# Reading side-chain swaps in an antibody against an SCP domain protein

An arginine projects from a helix of the target, an SCP domain-containing protein from Eubacteriales, offering both a positive charge and a long stem to pack against. The binder facing it is an antibody Fv. Every structure and binding effect described here is predicted by computer, not measured.

Target: MAAGEKQMLDLVNQERIKAGLPAFKVDSRLVNLARQKSQDMYQNNYFSHTSPTYGSAYDMEKKAGISARVMGAENIAKSATVTRAHGLLMNSAGHRANILDSRHDTIGIGIVSTPGGVYVTQLFLGN

Starting design: VH: EVQLVQSGAEVKKPGSSVKVSCKASGGSFRNSEISWVRQAPGQGLEWMGGIAIIYDIINYAQKFQGRVTITADESTSTAYMELSSLRSEDTAVYYCARLSVDVPIPLWSWGQGTLVTVSS VL: NFMLTQPHSVSESPGKTVTISCTRSSGSIGSDVVYWYQQRPGSAPTTVIYRDNERPSGVPDRFSGSIDSSSNSASLTISGLKTEDEADYYCQSLDGSTLSLVFGGGTKLTVL

Computed backbone of the complex, before any changes:
């Protein structure tokens, strides 16, 4: 796990514990998809939940053979630092809701470092 | 090439409100963060609040909570800051500043400033 | 919830070098990027250093920025001082938890 991804996982899990929720488990398949999404946004110069190449998070997960009771939730951010990216996500109602959703038990975080900062993708599952 | 043009100077009476506009050009307005910063005569820079449009985030400095309202209109690429219940100590130059994070070099660009004078 | 502390004023002769410090009170200076702004009287601030040590296009290479983790500070160094460098200088960082911009108190540079 890359250092920035571990840093963000620790921050996310601190928020879950504060909210009385279990820490997320990490799924390596979600990590790989999250990294793929972040790289795609950087290389193809877009910032959207829908990839022009891969479709939605749900599409990517389904194509990877992932099946869960709750799937397809995605957070994205780009910022100068991992710390700021986490702050943006927690202060955004929709993104915060994904992090603090009691139906979610599993996360994958993918971060791409660039000259301008970081691109972040978080993918969530509920089994 | 990012440019920010603010509305003109205003003279206001205590107890009234002022609304300052900040029109942005260049880059993606939606992918911008806009901050409002004021500077009283002879004083330093004081952050008032900001908006991160794509994230649906608006935050205010605690000092201004309840008196300041920040909005953005994407169709005109314009951000607004409204300060209510004005007092003489609100006399300052008000700046908007923009950070575009979808560009290779993320710089804060500043508007020219808007002088707001609060006097009876 | 941190402060950035700068000296109130510095002065130095043309052609010499000056360093302006920016010390963070709590948390690591390295947790967020530092910007430096120059403000001449009657004008808006302009960025002279972004991302700790990078210069925007048009800023002379005699302006440089640095971070010192051991003193928990950032520094702006101006070499080969010119009278046109006389201005107020502000450092700025971000409080990641509140998304607040935090400014140093400003430093008046006088070139004598």
């Amino acid at each position: 796990m890359a250092a920035g991804e571990k840093q963000m996982l620790d921050l996310v899990n601190q928020e879950r514990i504060k909210a009385g929720l279990p820490a997320f488990k990490v799924d390596s398949r979600l990590v790989n998809l999250a990294r793929q999404k972040s790289q795609d946004m950087y290389q193809n110069n877009y910032f959207s939940h829908t990839s022009p190449t891969y479709g939605s998070a749900y599409d990517m997960e389904k194509k990877a053979g992932i099946s869960a009771r709750v799937m397809g939730a995605e957070n994205i951010a780009k910022s100068a630092t991992v710390t700021r990216a986490h702050g943006l996500l927690m202060n955004s109602a929709g993104h915060r809701a994904n992090i603090l959703d009691s139906r979610h038990d599993t996360i994958g975080i993918g971060i791409v470092s660039t000259p301008g900062g970081v691109y972040v993708t978080q993918l969530f599952l509920g089994n | 090439e990012v440019q920010l043009v603010q509305s003109g100077a205003e003279v206001k009476k205590p107890g009234s409100s002022v609304k300052v506009s900040c029109k942005a050009s260049g880059g993606s307005f939606r992918n911008s963060e806009i901050s409002w910063v004021r500077q009283a005569p002879g004083q330093g820079l004081e952050w008032m609040g900001g908006i991160a449009i794509i994230y649906d985030i608006i935050n205010y400095a605690q000092k201004f909570q309840g008196r300041v309202t920040i909005t953005a209109d994407e169709s005109t690429s314009t951000a607004y800051m409204e300060l209510s219940s004005l007092r003489s100590e609100d006399t300052a130059v008000y700046y908007c500043a923009r950070l575009s994070v979808d560009v290779p070099i993320p710089l804060w660009s500043w508007g020219q400033g808007t002088l707001v004078t609060v006097s009876s | 919830n941190f402060m950035l502390t700068q000296p109130h004023s510095v002065s130095e002769s043309p052609g010499k070098t000056v360093t302006i410090s920016c010390t963070r009170s709590s948390g690591s200076i390295g947790s967020d990027v530092v910007y430096w702004y120059q403000q001449r009287p009657g004008s808006a601030p302009t960025t002279v250093i972004y991302r700790d040590n990078e210069r925007p296009s048009g800023v002379p290479d005699r302006f440089s920025g640095s971070i010192d983790s051991s003193s928990n500070s950032a520094s702006l160094t101006i070499s080969g001082l010119k009278t046109e460098d006389e201005a107020d200088y502000y450092c700025q960082s971000l409080d990641g938890s509140t998304l607040s911009l935090v400014f140093g108190g400003g430093t008046k540079l006088t070139v004598l």

Numbering runs sequentially along each chain. Binder residues are marked heavy or light, and the incumbent is the best design so far.

The arginine, target Arg84, starts in a salt bridge with heavy Glu33. Nearby, heavy Tyr55, heavy Ile57 and light Leu99 gather around target Leu88.

## Light S31I and light G96R

Does this pair improve predicted binding?

Result: No, it is a regression. Light Ser31 and Gly96 only graze the target around Thr83, and the variant cannot be placed reliably. The larger side chains may fit poorly, but neither swap can be singled out.

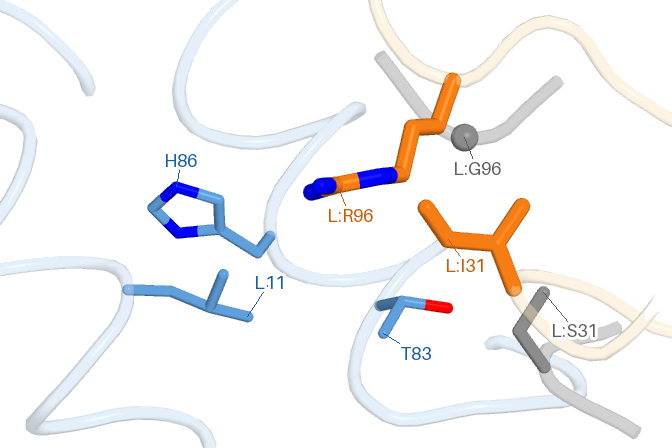
Light G96R and S31I, with old side chains gray, new ones orange, and target Leu11, Thr83 and His86 blue. These views use one predicted model apiece and draw its polar contacts as dashes; the discussion ignores those that don't recur across predictions.

## Heavy Y55W and light L99F

Where does this variant land relative to the incumbent?

Result: Below it, by prediction. Heavy Tyr55 hydrogen-bonds to the backbone of target Lys78, while light Leu99 covers target Gly87, Leu88 and Asn91. With both enlarged, no dependable binding position emerges, possibly because of crowding.

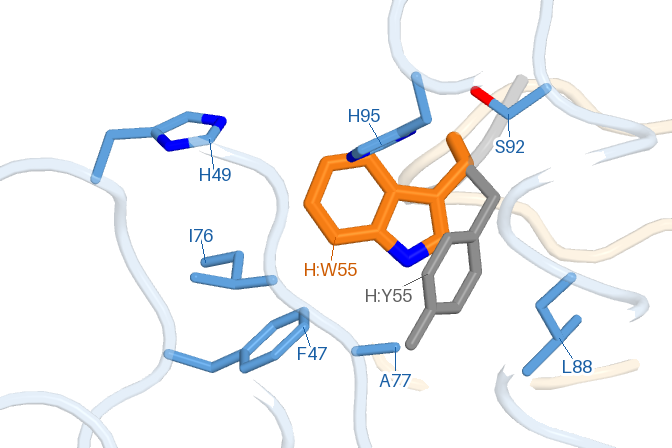
Heavy Y55W, overlaid on the earlier pose, with target Phe47, Ala77, Leu88 and His95.

## Heavy N31L and heavy Y55F

After these swaps, is the binder expected to attach better?

Result: No, less well. Heavy Asn31 only brushes target Lys78, whereas heavy Tyr55 bonds to its backbone. Phenylalanine lacks the hydroxyl for that bond, a plausible cost, though the variant's placement is uncertain and either swap could matter.

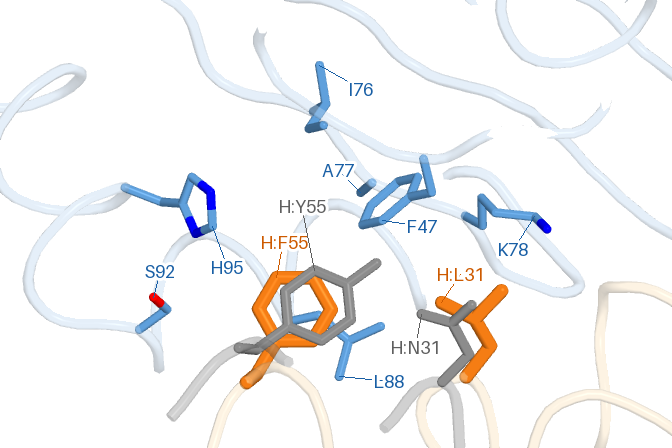
Heavy Y55F and N31L with target Phe47, Ala77, Lys78 and Leu88.

## Heavy V103F and light L94Q

Is this variant an improvement in predicted binding?

Result: Yes, a large one, and both swaps carry forward. Light Leu94 simply rests against target Arg84. Glutamine keeps that packing and adds a hydrogen bond, its amide oxygen suiting the arginine's donor groups. Light Leu99 also gains packing and a backbone hydrogen bond there.

Heavy Val103 has no steady contact, and its replacement just reaches target Gly116. The contacts point toward the glutamine, but this variant cannot divide the credit.

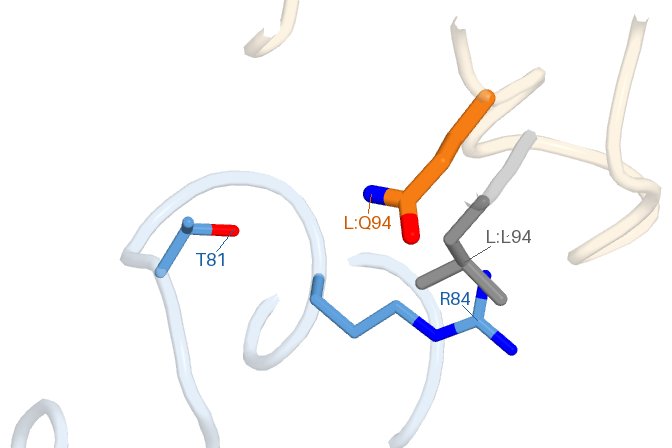
Light L94Q with target Thr81 and Arg84.

## Heavy Y55F and light D32I

Where does this pair stand against the incumbent?

Result: Far below it in predicted binding. The swaps remove the hydroxyl of heavy Tyr55 and the charge of light Asp32, which lies against target Thr83. No trustworthy complex emerges. The lost hydroxyl is again a suspect, though again not isolated.

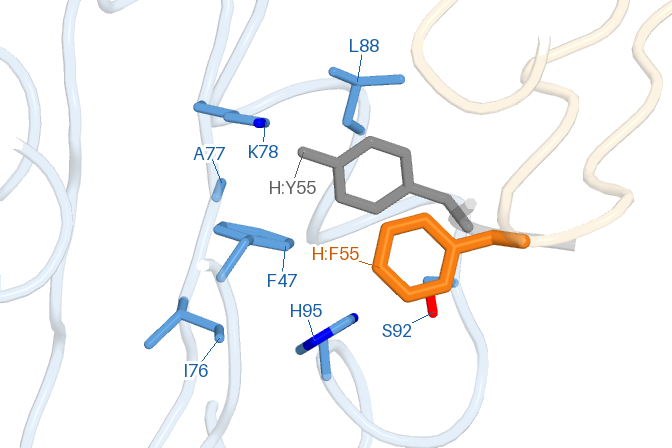
Heavy Y55F, overlaid on the earlier pose, with target Ala77, Lys78 and Leu88.

## Light G96Y

With this swap, should the binder attach better than before?

Result: Yes, it is predicted to attach far better and becomes the incumbent. Light Gly96, lacking a side chain, only skims target Gly87 and Asn91. Tyrosine lies against target Leu11, Thr83 and His86, and covering this patch probably explains the gain.

Elsewhere, hydrogen bonds form from heavy Asn31 to target Lys78 and from light Asp32 to target Thr83, while heavy Pro106 leaves target Gly116.

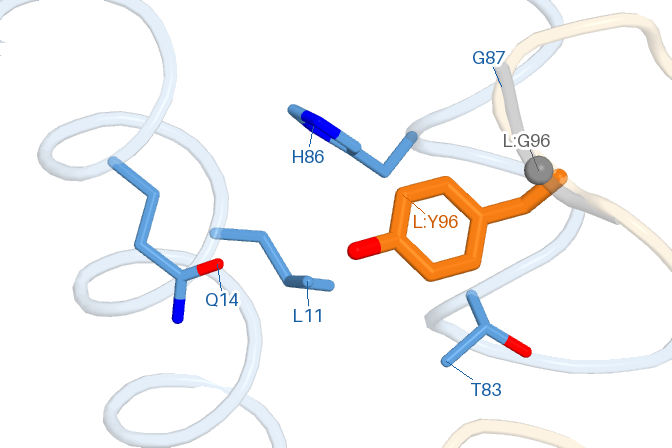
Light G96Y with target Leu11, Thr83, His86 and Gly87.

## Heavy N31D and light Q94F

Do these swaps improve modelled binding?

Result: No, they set it back. Heavy Asp31 turns a hydrogen bond with target Lys78 into a salt bridge. Light Phe94, however, can pack against target Arg84 but cannot keep glutamine's hydrogen bond. The arginine also loses its backbone bond with light Leu99 and its contact with heavy Trp108. These losses may outweigh the new charge pair.

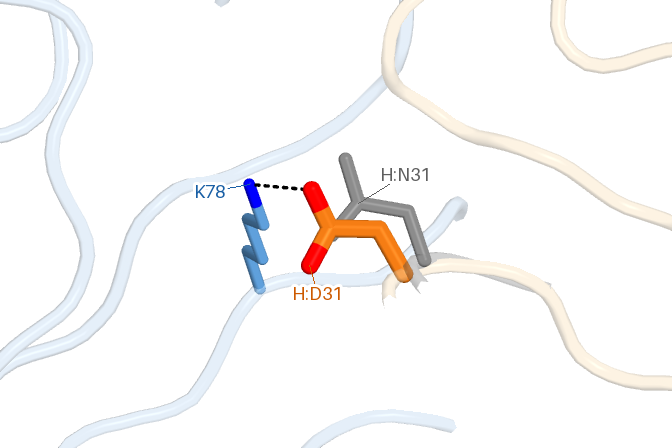
Heavy N31D with target Lys78.

## Light L101D

Where does this swap land relative to the incumbent?

Result: Far below it, as computed. Aspartate looks like a natural partner for target Arg84, yet, like the leucine it replaces, it hardly reaches it. Light Leu99 loses its backbone bond to that arginine, and heavy Asn31 its bond to target Lys78. An unpaired charge may cost more than the new contacts repay, even with heavy Asp102 now bridging to that lysine.

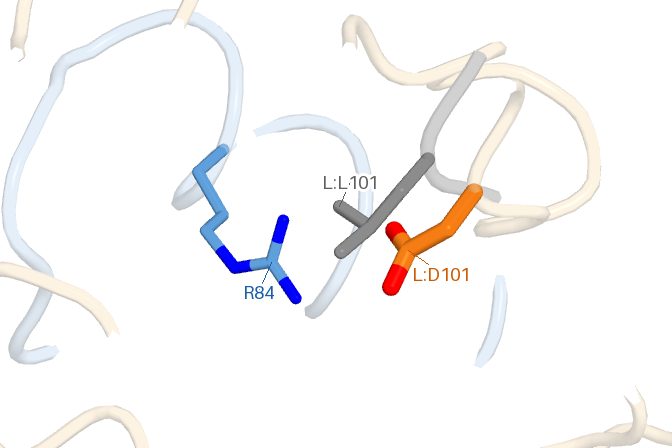
Light L101D with target Arg84.

## Light Q94L

With leucine restored, is the binder expected to attach better?

Result: No, far less well. Packing replaces glutamine's hydrogen bond to target Arg84, and the backbone bond from light Leu99 also disappears. This isolates light Gln94 as valuable in this setting, probably because the arginine needs a polar partner.

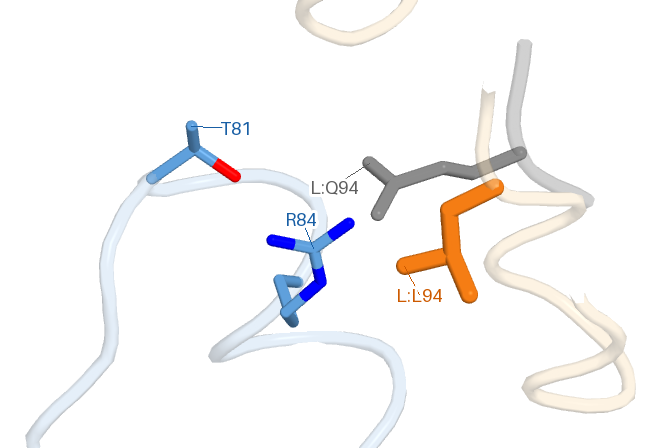
Light Q94L with target Thr81 and Arg84.

## Light L101W

Does tryptophan here improve predicted binding?

Result: No, it is a large regression. Light Leu101 grazes target Arg84, but tryptophan finds no lasting target contact. Heavy Glu33 stops packing against the arginine, and heavy Leu99 leaves target Ala80, suggesting that the bulky ring disturbs its neighbours.

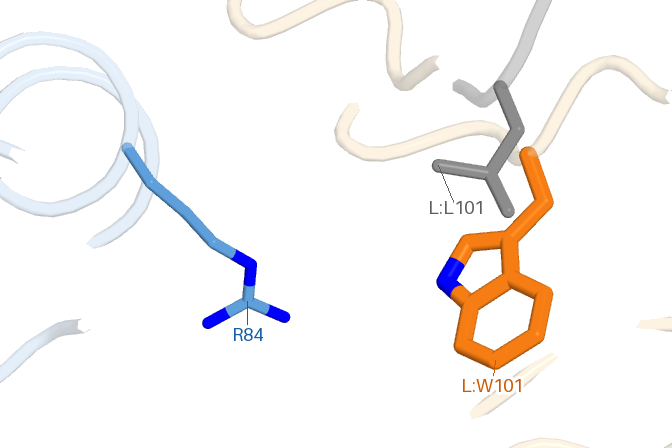
Light L101W with target Arg84.

## Light Q94L and light L101D

Where do these two swaps land when made together?

Result: Above the incumbent in predicted binding, and both are kept, although each alone fares far worse. Light Leu94 gives up the hydrogen bond and packs against target Arg84, while light Asp101 now forms a salt bridge with it. Heavy Leu99 also meets the arginine, and heavy Val101 gains target Gly117 and Tyr119.

Light Gln94 and Asp101 may be competing partners for one arginine, so that the aspartate engages only once the glutamine is gone. A swap's value can depend on its neighbours.

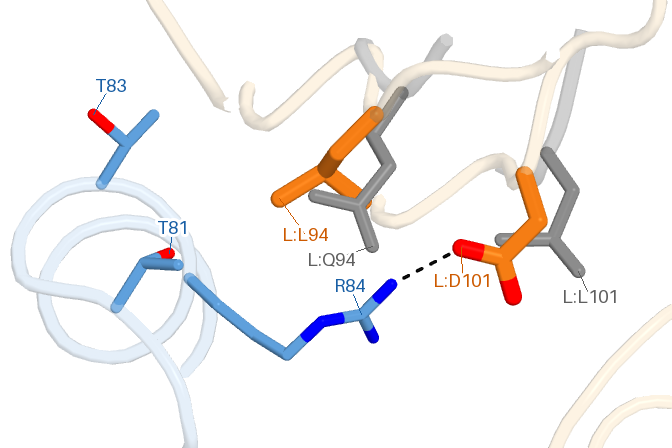
Light Q94L and L101D with target Thr81, Thr83 and Arg84.

## Heavy S100G

After this swap, is the binder predicted to attach better?

Result: No, about as before, so the incumbent stays. Serine and glycine both merely brush target Gly116. Heavy Val101 loses its packing against target Tyr119, apparently at little cost.

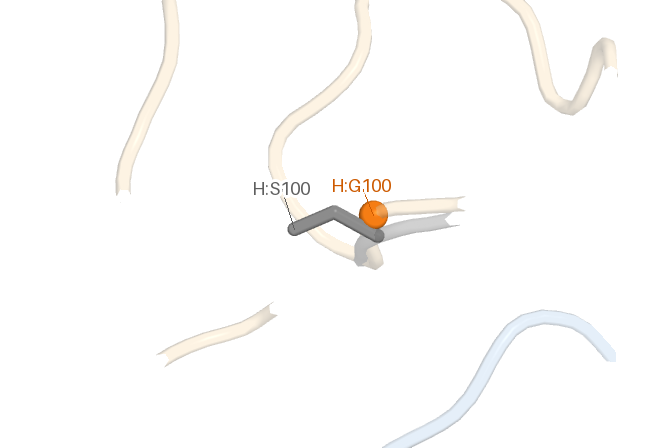
Heavy S100G, with no target residue near enough to draw.

## Heavy A52V and light D101F

Does this variant improve computed binding?

Result: No, it is a steep regression. Heavy Val52 presses against target Leu88, which alanine scarcely reaches, but light Phe101 gives up the salt bridge to target Arg84 and finds no steady contact. Losing the bridge is a likely cause, though the valine may share the blame.

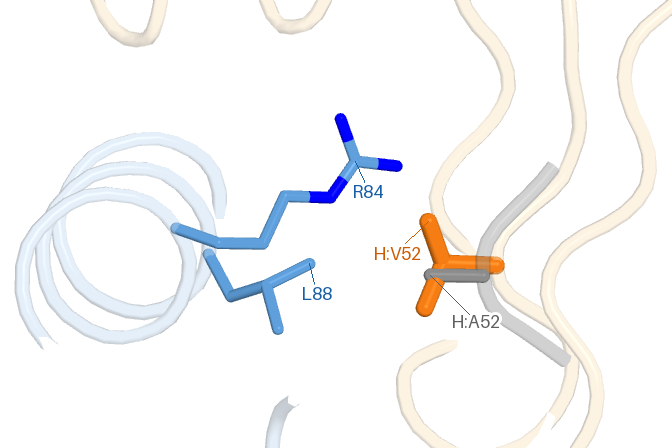
Heavy A52V with target Arg84 and Leu88.

## Heavy A52Q

Where does glutamine here leave the design relative to the incumbent?

Result: Far below it, by prediction. Heavy Gln52 makes fuller contact with target Leu88 than alanine does, but heavy Trp108 loses target Arg84 and heavy Val101 loses target Gly117. Extra bulk here may displace other contacts, which would also fit the valine variant.

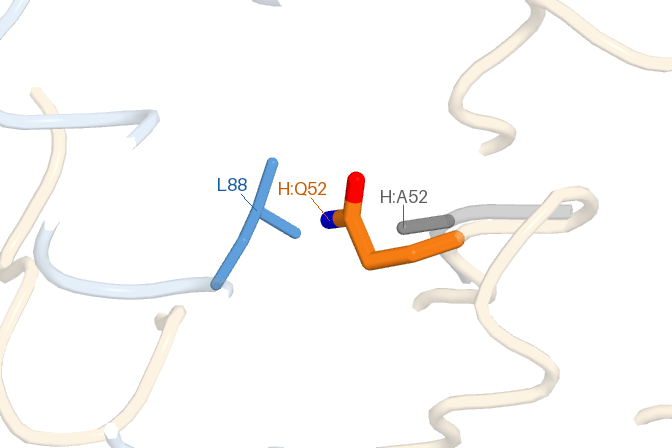
Heavy A52Q with target Leu88.

## The final design and what the target wants

The best design is the variant combining light Q94L and L101D, predicted to bind far better than the start. Its net swaps are heavy V103F, light G96Y and light L101D, since light position 94 returns to leucine.

Final design: VH: EVQLVQSGAEVKKPGSSVKVSCKASGGSFRNSEISWVRQAPGQGLEWMGGIAIIYDIINYAQKFQGRVTITADESTSTAYMELSSLRSEDTAVYYCARLSVDFPIPLWSWGQGTLVTVSS VL: NFMLTQPHSVSESPGKTVTISCTRSSGSIGSDVVYWYQQRPGSAPTTVIYRDNERPSGVPDRFSGSIDSSSNSASLTISGLKTEDEADYYCQSLDYSTLSDVFGGGTKLTVL

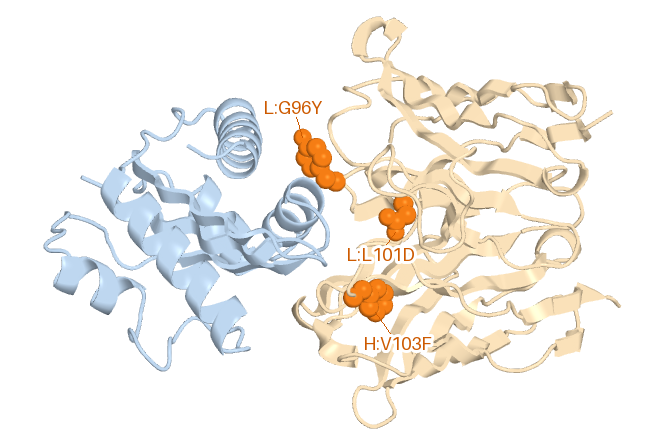
The whole final complex, target pale blue and binder pale orange, with side chains that differ from the start as orange spheres.

The predictions favor surrounding target Arg84 with both charge and packing: acids at heavy 33 and light 101, and hydrophobic side chains at light 94, heavy 99 and heavy 108. Glutamine at light 94 is a lesser alternative when light 101 is leucine.

They also favor tyrosine at light 96, covering target Leu11, Thr83 and His86. Around target Leu88, the best design keeps the nonpolar heavy Ile57 and light Leu99, along with heavy Tyr55 and its hydrogen bond to the target backbone.

They disfavor large rings at light 101, side chains bigger than alanine at heavy 52, and pairing light Gln94 with light Asp101. Replacing heavy Tyr55 also looks risky, though that evidence comes only from paired swaps.